Mutating a Nanobody Against a Bacterial Transcriptional Activator Domain

The starting design is a 118-residue nanobody that lies across several helices of its target, a Bacillales protein containing a bacterial transcriptional activator domain. Every structure and every effect on binding described here is predicted by computation, not measured.

Target sequence: MWAESERQRLQLQWVQTAVKVVDWYYANDEWDKAITLCLDICHRYPLEEEAYFFLMKIFADMGRHSSVHKQYDQLTSVLWNELQEQPNPAITEWYQLWKQKNKE

Starting nanobody: EVQLVESGGGLVQPGGSLRLSCAASDYSLSIFFMGWYRQAPGKGREFVAAISPFGVTGYADSVKGRFTISRDNSKNTVYLQMNSLRAEDTAVYYCAADLTRSRGNKYWGQGTQVTVSS

Residues are numbered sequentially along each chain, not by an antibody convention. All three binding loops meet the target. In CDR1, Tyr27, Ile31 and Phe32 cover a patch that includes target Phe53, Glu93, Trp94 and Leu97. In CDR2, Ser52, Phe54 and Val56 gather around target Asp23. In CDR3, Leu99 rests on target Trp94, Leu97 and Trp98, while Thr100, Ser102 and Arg103 hydrogen-bond to target Asp61. This design is the first lead, and each variant is made from, and compared with, the current lead.

1. Mutating tyrosine 27 to histidine in CDR1 and arginine 101 to tryptophan in CDR3 appears, by prediction, to impair binding. In the lead, Tyr27 lies against target Glu93 and Leu97, and Arg101 against target Tyr26 and Ala27. Histidine offers a smaller, more polar ring, and tryptophan replaces a flexible cation with a rigid slab. The variant has no reliable pose, so its contacts cannot show which change matters.

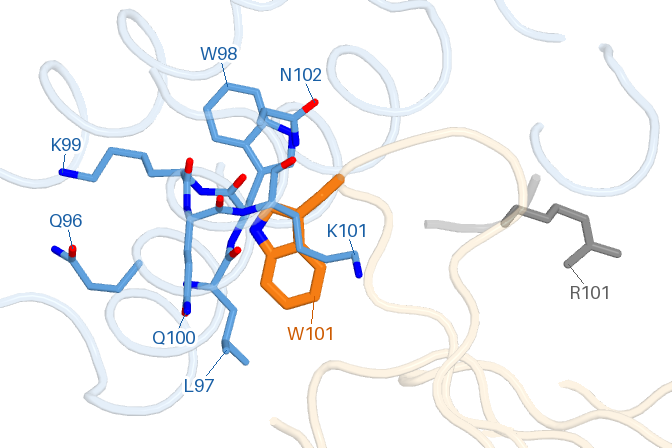
Arginine 101 to tryptophan, laid onto the earlier pose near target Trp98 and Lys101, with the old side chain gray, the new one orange and target residues blue. Throughout, dashed lines are the polar contacts of just the one model drawn; the text counts only contacts that most of the models share.

2. Following mutation of threonine 100 to isoleucine and tyrosine 107 to tryptophan, both in CDR3, the nanobody is predicted to bind more weakly. Thr100 touches target Ala60 and hydrogen-bonds to target Asp61, while Tyr107 leans on target Lys101. The new pose is uncertain, but isoleucine has no hydroxyl to offer the aspartate, a plausible cost.

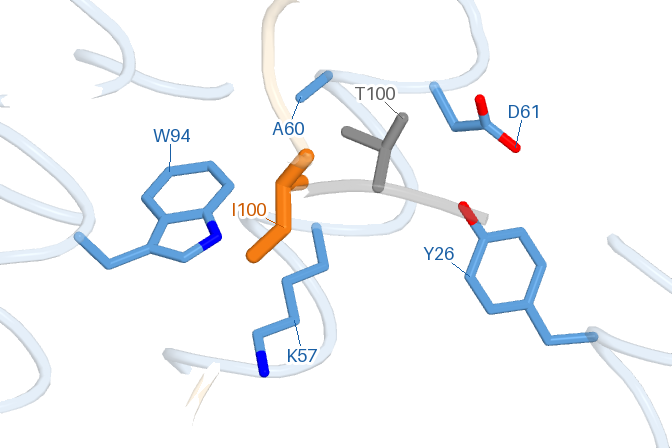
Threonine 100 to isoleucine, laid onto the earlier pose beside target Lys57, Ala60 and Asp61.

3. The variant with threonine 100 to isoleucine and tyrosine 107 to glycine is expected to bind less avidly than the current lead. Glycine removes the ring that meets target Lys101, and again no dependable pose emerges. Opposite changes in size at binder position 107 fare alike, which casts suspicion on the shared Ile100 without isolating it.

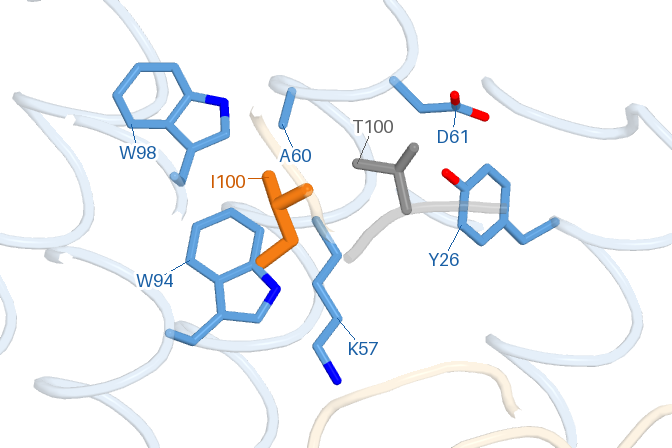
Threonine 100 to isoleucine, laid onto the earlier pose among target Asp61, Trp94 and Trp98.

4. Mutating tyrosine 27 to phenylalanine and asparagine 105 to valine yields a nanobody predicted to grip the target less firmly. Phenylalanine keeps the ring that meets target Glu93 and Leu97 but drops its hydroxyl. Valine puts a branched, nonpolar group in CDR3 where Asn105 touches target Lys101. The variant cannot be placed with confidence, and the cause remains open.

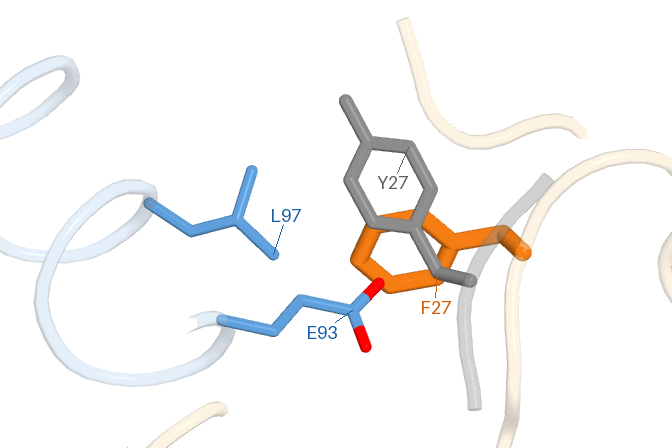
Tyrosine 27 to phenylalanine, with target Glu93 and Leu97.

5. For valine 56 to leucine in CDR2 with leucine 99 to alanine in CDR3, the prediction is that binding is down. Val56 touches target Asp23, and Leu99 fills the hydrophobic surface of target Trp94, Leu97 and Trp98. No trustworthy pose results, though alanine is probably too short to cover that surface.

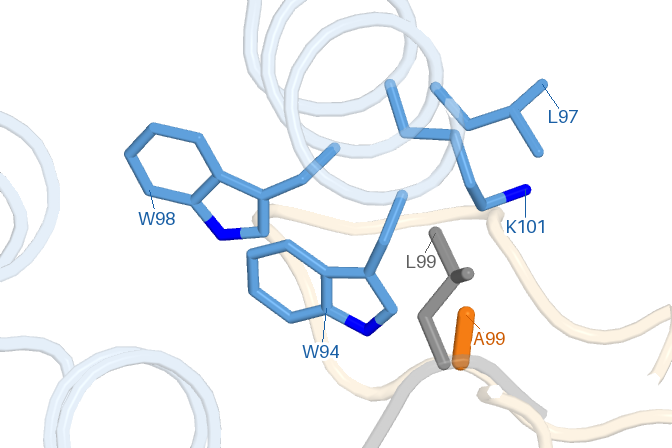
Leucine 99 to alanine, laid onto the earlier pose against target Trp94, Leu97 and Trp98.

6. In this nanobody, phenylalanine 54 to leucine with arginine 101 to tyrosine reduces predicted binding. The binder's Phe54 spreads across target Val19, Asp23, Glu50 and Phe54, and leucine offers less surface. Tyrosine removes the positive charge beside target Tyr26 and Ala27. With the pose unresolved, either mutation could be responsible.

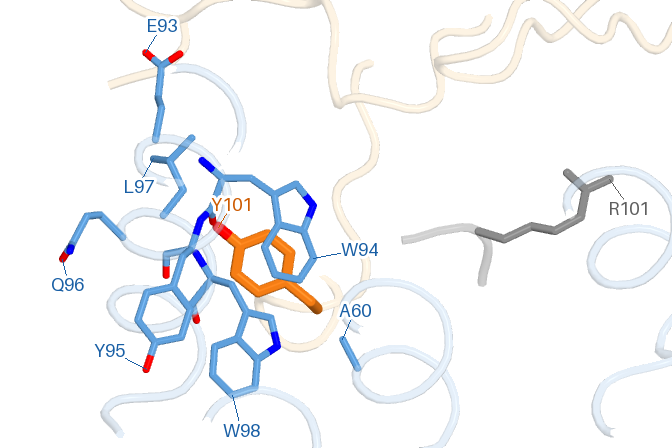
Arginine 101 to tyrosine, laid onto the earlier pose near target Trp94, Leu97 and Trp98.

7. Mutating leucine 99 to tyrosine and arginine 103 to methionine, both in CDR3, appears in the model to impair binding. Tyrosine may be too bulky for the leucine's place against target Trp94 and Trp98, and methionine removes a positive charge beside target Asp61. Both explanations are tentative, because the variant finds no convincing pose.

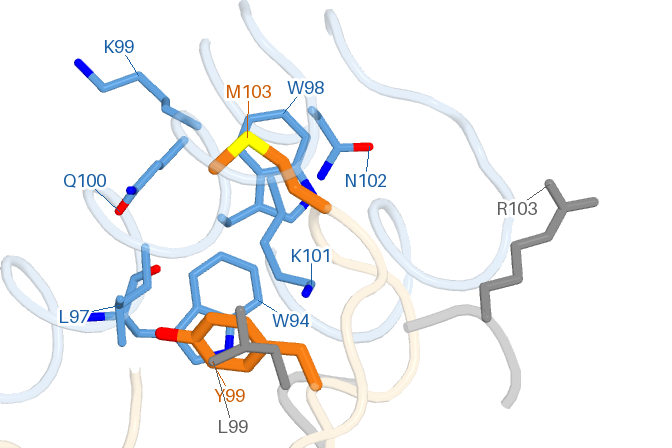
Leucine 99 to tyrosine and arginine 103 to methionine, laid onto the earlier pose near target Trp94, Trp98 and Lys101.

8. Following threonine 100 to serine and arginine 103 to lysine, modelled binding is weaker. Both lead residues contact target Asp61, and both mutations are conservative: serine keeps the hydroxyl and lysine the charge. The pose is nonetheless uncertain, suggesting that shape may matter here as well as functional group. The starting design remains the lead.

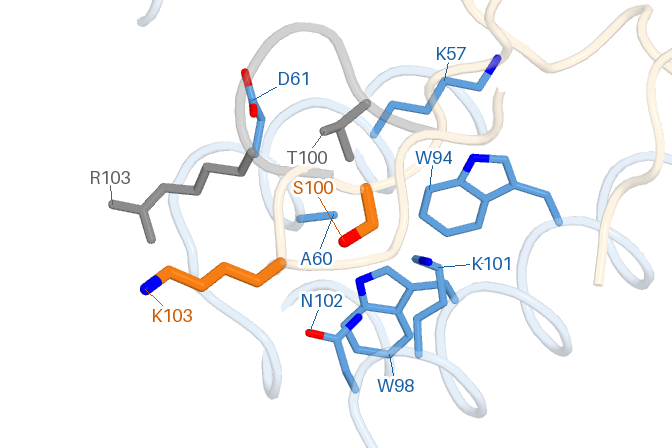
Threonine 100 to serine and arginine 103 to lysine, laid onto the earlier pose near target Lys57, Asp61 and Trp98.

9. The variant with tyrosine 27 to arginine and arginine 103 to glycine is predicted to bind far more avidly than the current lead. Arg27 keeps the contact with target Leu97 and adds a salt bridge to target Glu93. Gly103 gives up the arginine's packing on target Asp61 but retains the backbone hydrogen bond, and its flexibility may let CDR3 settle more comfortably. Elsewhere, binder Val56 shifts from target Asp23 to Ala27, and binder Asn105 gains a hydrogen bond to target Asn102. Binder Thr100 and Tyr107 let go of target Ala60 and Lys101, respectively. Neither mutation can be credited alone, and both pass into the new lead.

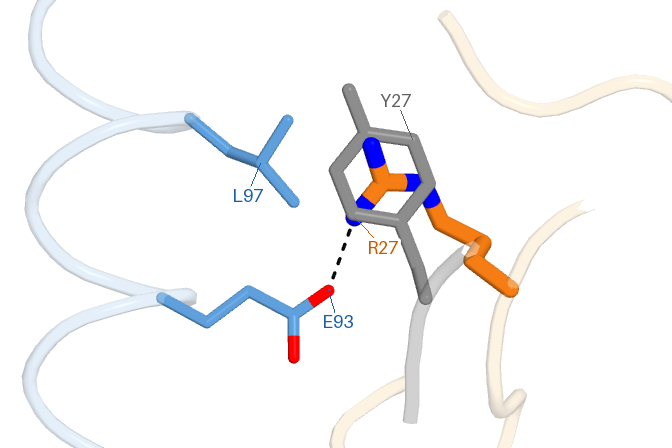
Tyrosine 27 to arginine, with target Glu93 and Leu97.

10. Mutating isoleucine 31 to tyrosine in CDR1 and leucine 99 to phenylalanine yields a nanobody expected to grip far less firmly. In the lead, Ile31 sits against target Ala90, Glu93 and Trp94, and Leu99 meets that same tryptophan. Placing aromatic rings at both positions may overcrowd the patch, although no reliable pose is available to show it.

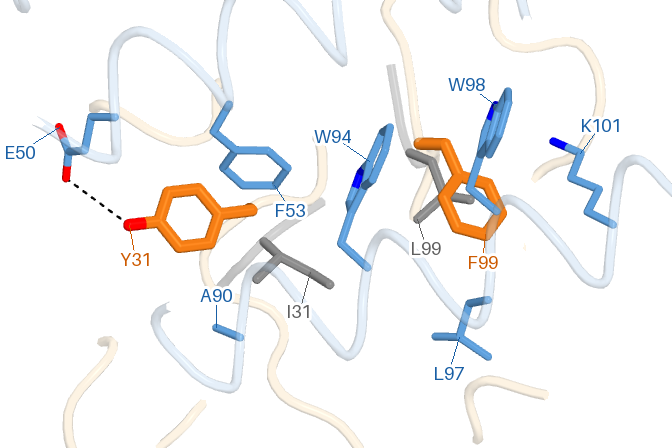
Isoleucine 31 to tyrosine and leucine 99 to phenylalanine, among target Phe53, Ala90, Trp94 and Trp98.

11. For glycine 103 to isoleucine with glycine 104 to glutamate, the computed verdict is that binding is sharply down. Gly103's backbone bond to target Asp61 disappears, as does Gly104's light touch on target Lys101, and neither new side chain finds a lasting partner. Binder Asn105 trades its bond to target Asn102 for a backbone bond to target Lys101, and binder Val56 regains target Asp23. The adjacent glycines may permit a CDR3 turn that these larger residues resist.

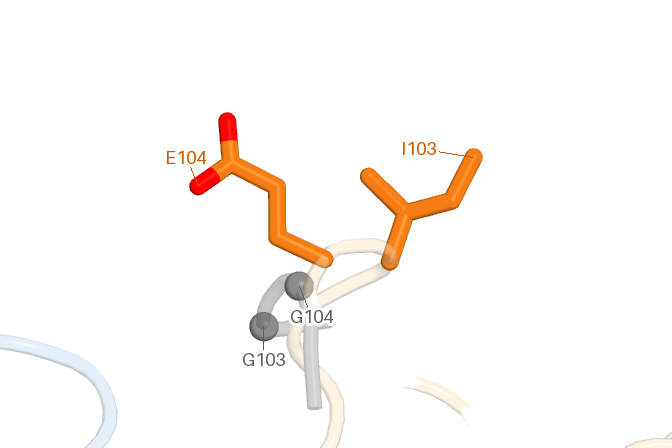
Glycine 103 to isoleucine and glycine 104 to glutamate, with the old binder laid onto the new pose and no target residue near enough to draw.

12. In this nanobody, isoleucine 31 to threonine with threonine 100 to methionine greatly reduces predicted binding. The first puts a smaller, polar group against target Ala90 and Trp94. The second replaces a compact residue, which touches target Lys57 and hydrogen-bonds to target Asp61, with a long nonpolar one. The pose is undetermined, but each change plausibly mismatches its surroundings.

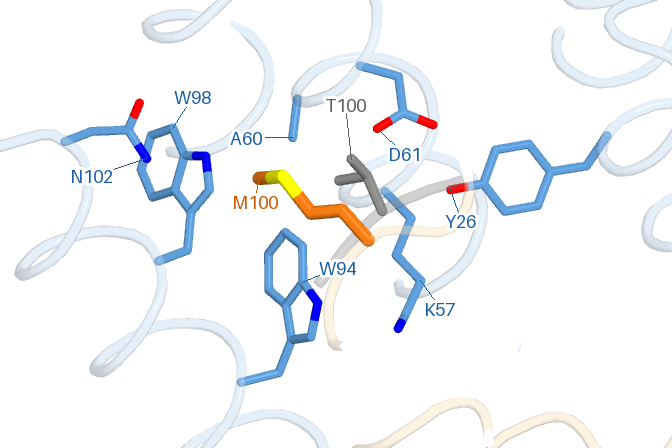
Threonine 100 to methionine, near target Lys57, Ala60 and Asp61.

13. Mutating phenylalanine 54 to proline and leucine 99 to isoleucine appears to impair computed binding. Ile99 keeps the leucine's contacts with target Trp94, Leu97 and Trp98, whereas Pro54 loses the ring's hold on target Val19, Asp23 and Phe54. Binder Ser52 also loses its bond to target Asp23, and binder Val56 and Arg101 release target Ala27. New contacts from binder Asn105 and Tyr107 to target Lys101 do not compensate. Disruption of CDR2 is the likelier cause.

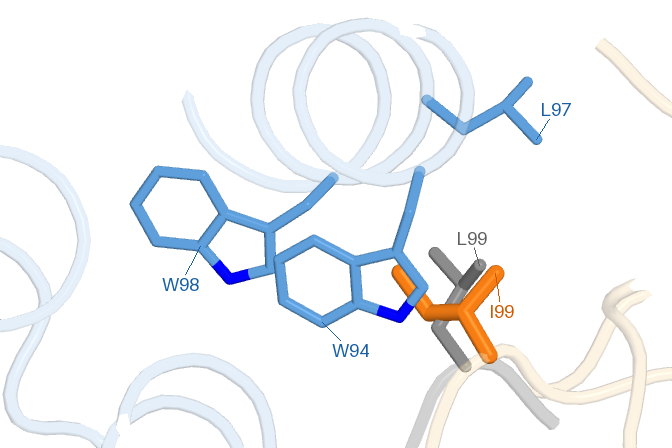
Leucine 99 to isoleucine, with target Trp94, Leu97 and Trp98.

14. Following arginine 27 to threonine and glycine 103 to alanine, the nanobody is predicted to bind more weakly. The short Thr27 only grazes target Glu93, forfeiting the salt bridge and the contact with target Leu97. Ala103 lacks the glycine's backbone bond to target Asp61. Both sites lose contacts, so the cost cannot be apportioned, and the lead from variant 9 stands.

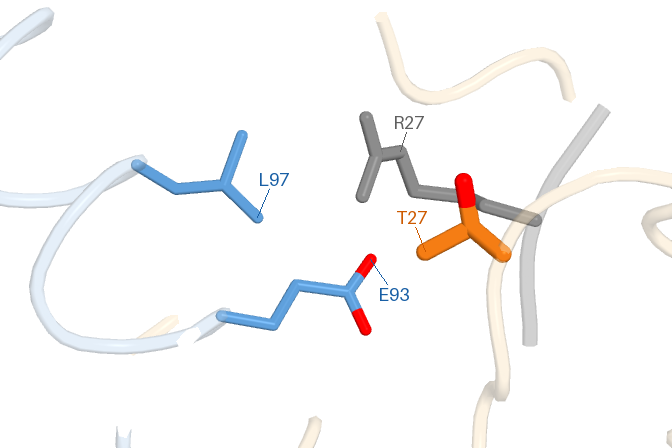
Arginine 27 to threonine, with target Glu93 and Leu97.

15. The variant with proline 53 to leucine in CDR2 and asparagine 105 to tyrosine is expected to bind much more avidly than the current lead. Pro53 only brushes target Lys57, whereas Leu53 packs against it, as a nonpolar group can along a lysine's hydrocarbon stem. Tyr105 gives up the bond to target Asn102 and keeps target Lys101, while reaching target Ala60 and Trp98 and hydrogen-bonding to the tryptophan. Binder Ile31 recovers its contact with target Phe53 and its backbone bond to target Lys57, and binder Phe54 adds target Lys20. Fuller packing at both sites plausibly explains the gain. Both mutations are carried forward.

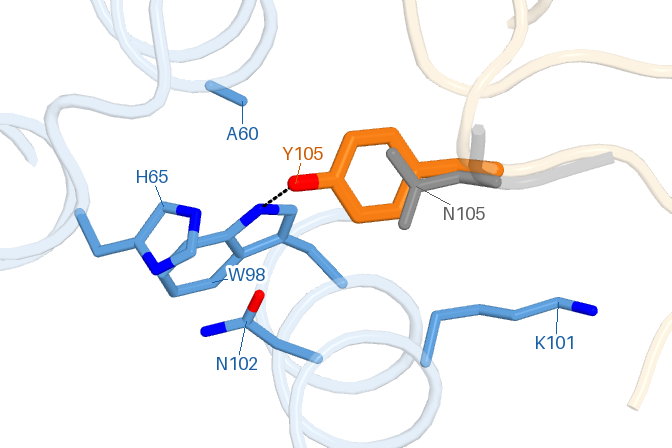
Asparagine 105 to tyrosine, among target Ala60, Trp98, Lys101 and Asn102.

16. Mutating arginine 27 to tyrosine and leucine 29 to isoleucine, both in CDR1, yields a nanobody predicted to grip more firmly. The restored Tyr27 lies against target Glu93 and Leu97 without a salt bridge, and framework Val2 of the binder now also touches target Leu97. Neither Leu29 nor Ile29 has a persistent target contact, so any effect there is presumably on loop shape. The contacts explain the gain only in part, but the salt bridge seems dispensable. This variant becomes the lead.

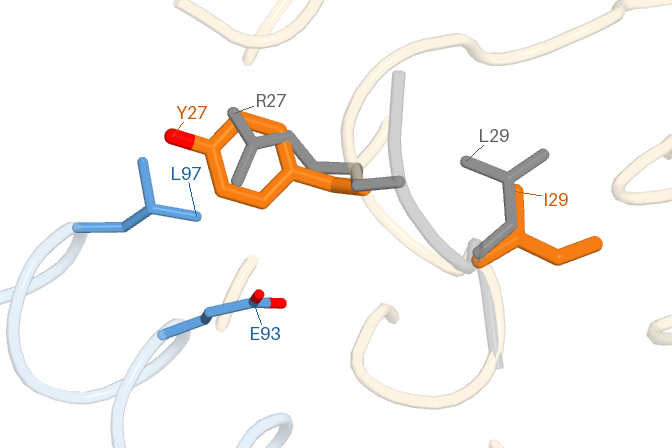
Arginine 27 to tyrosine and leucine 29 to isoleucine, with target Glu93 and Leu97.

Variant 16 is the best design overall, with a confidently modelled interface and far better predicted binding than the start. It retains four mutations: leucine 29 to isoleucine, proline 53 to leucine, arginine 103 to glycine and asparagine 105 to tyrosine.

Final nanobody: EVQLVESGGGLVQPGGSLRLSCAASDYSISIFFMGWYRQAPGKGREFVAAISLFGVTGYADSVKGRFTISRDNSKNTVYLQMNSLRAEDTAVYYCAADLTRSGGYKYWGQGTQVTVSS

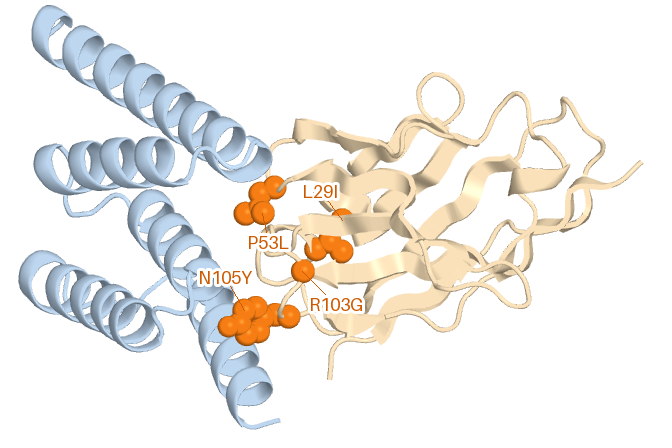
The whole final complex, with the target pale blue, the binder pale orange and side chains that differ from the start as orange spheres.

Because the mutations come in pairs, the preferences at single positions are inferences. On the target's surface around Trp94, Leu97 and Trp98, the predictions favor medium-sized aliphatic side chains at binder positions 31 and 99, flanked by Tyr27, Phe32 and Tyr105. Position 27 also accepts arginine, which can likewise reach target Leu97. In CDR2, they favor leucine at 53 against target Lys57, an aromatic ring at 54 over target Val19 and Phe54, and Ser52 bonded to target Asp23.

Around target Asp61, the predictions favor hydrogen-bond donors, notably binder Thr100 and Ser102, followed by glycines at 103 and 104. Binder Arg101 is worth keeping, since in the final model it bonds to the backbone of target Ala27 and forms a salt bridge with target Asp29. The changes to avoid, on this evidence, are alanine at 99, aromatic rings at 31, 99 or 101, nonpolar replacements for Thr100, loss of the ring at 54, short side chains at 27, and side chains added to the glycine pair in CDR3.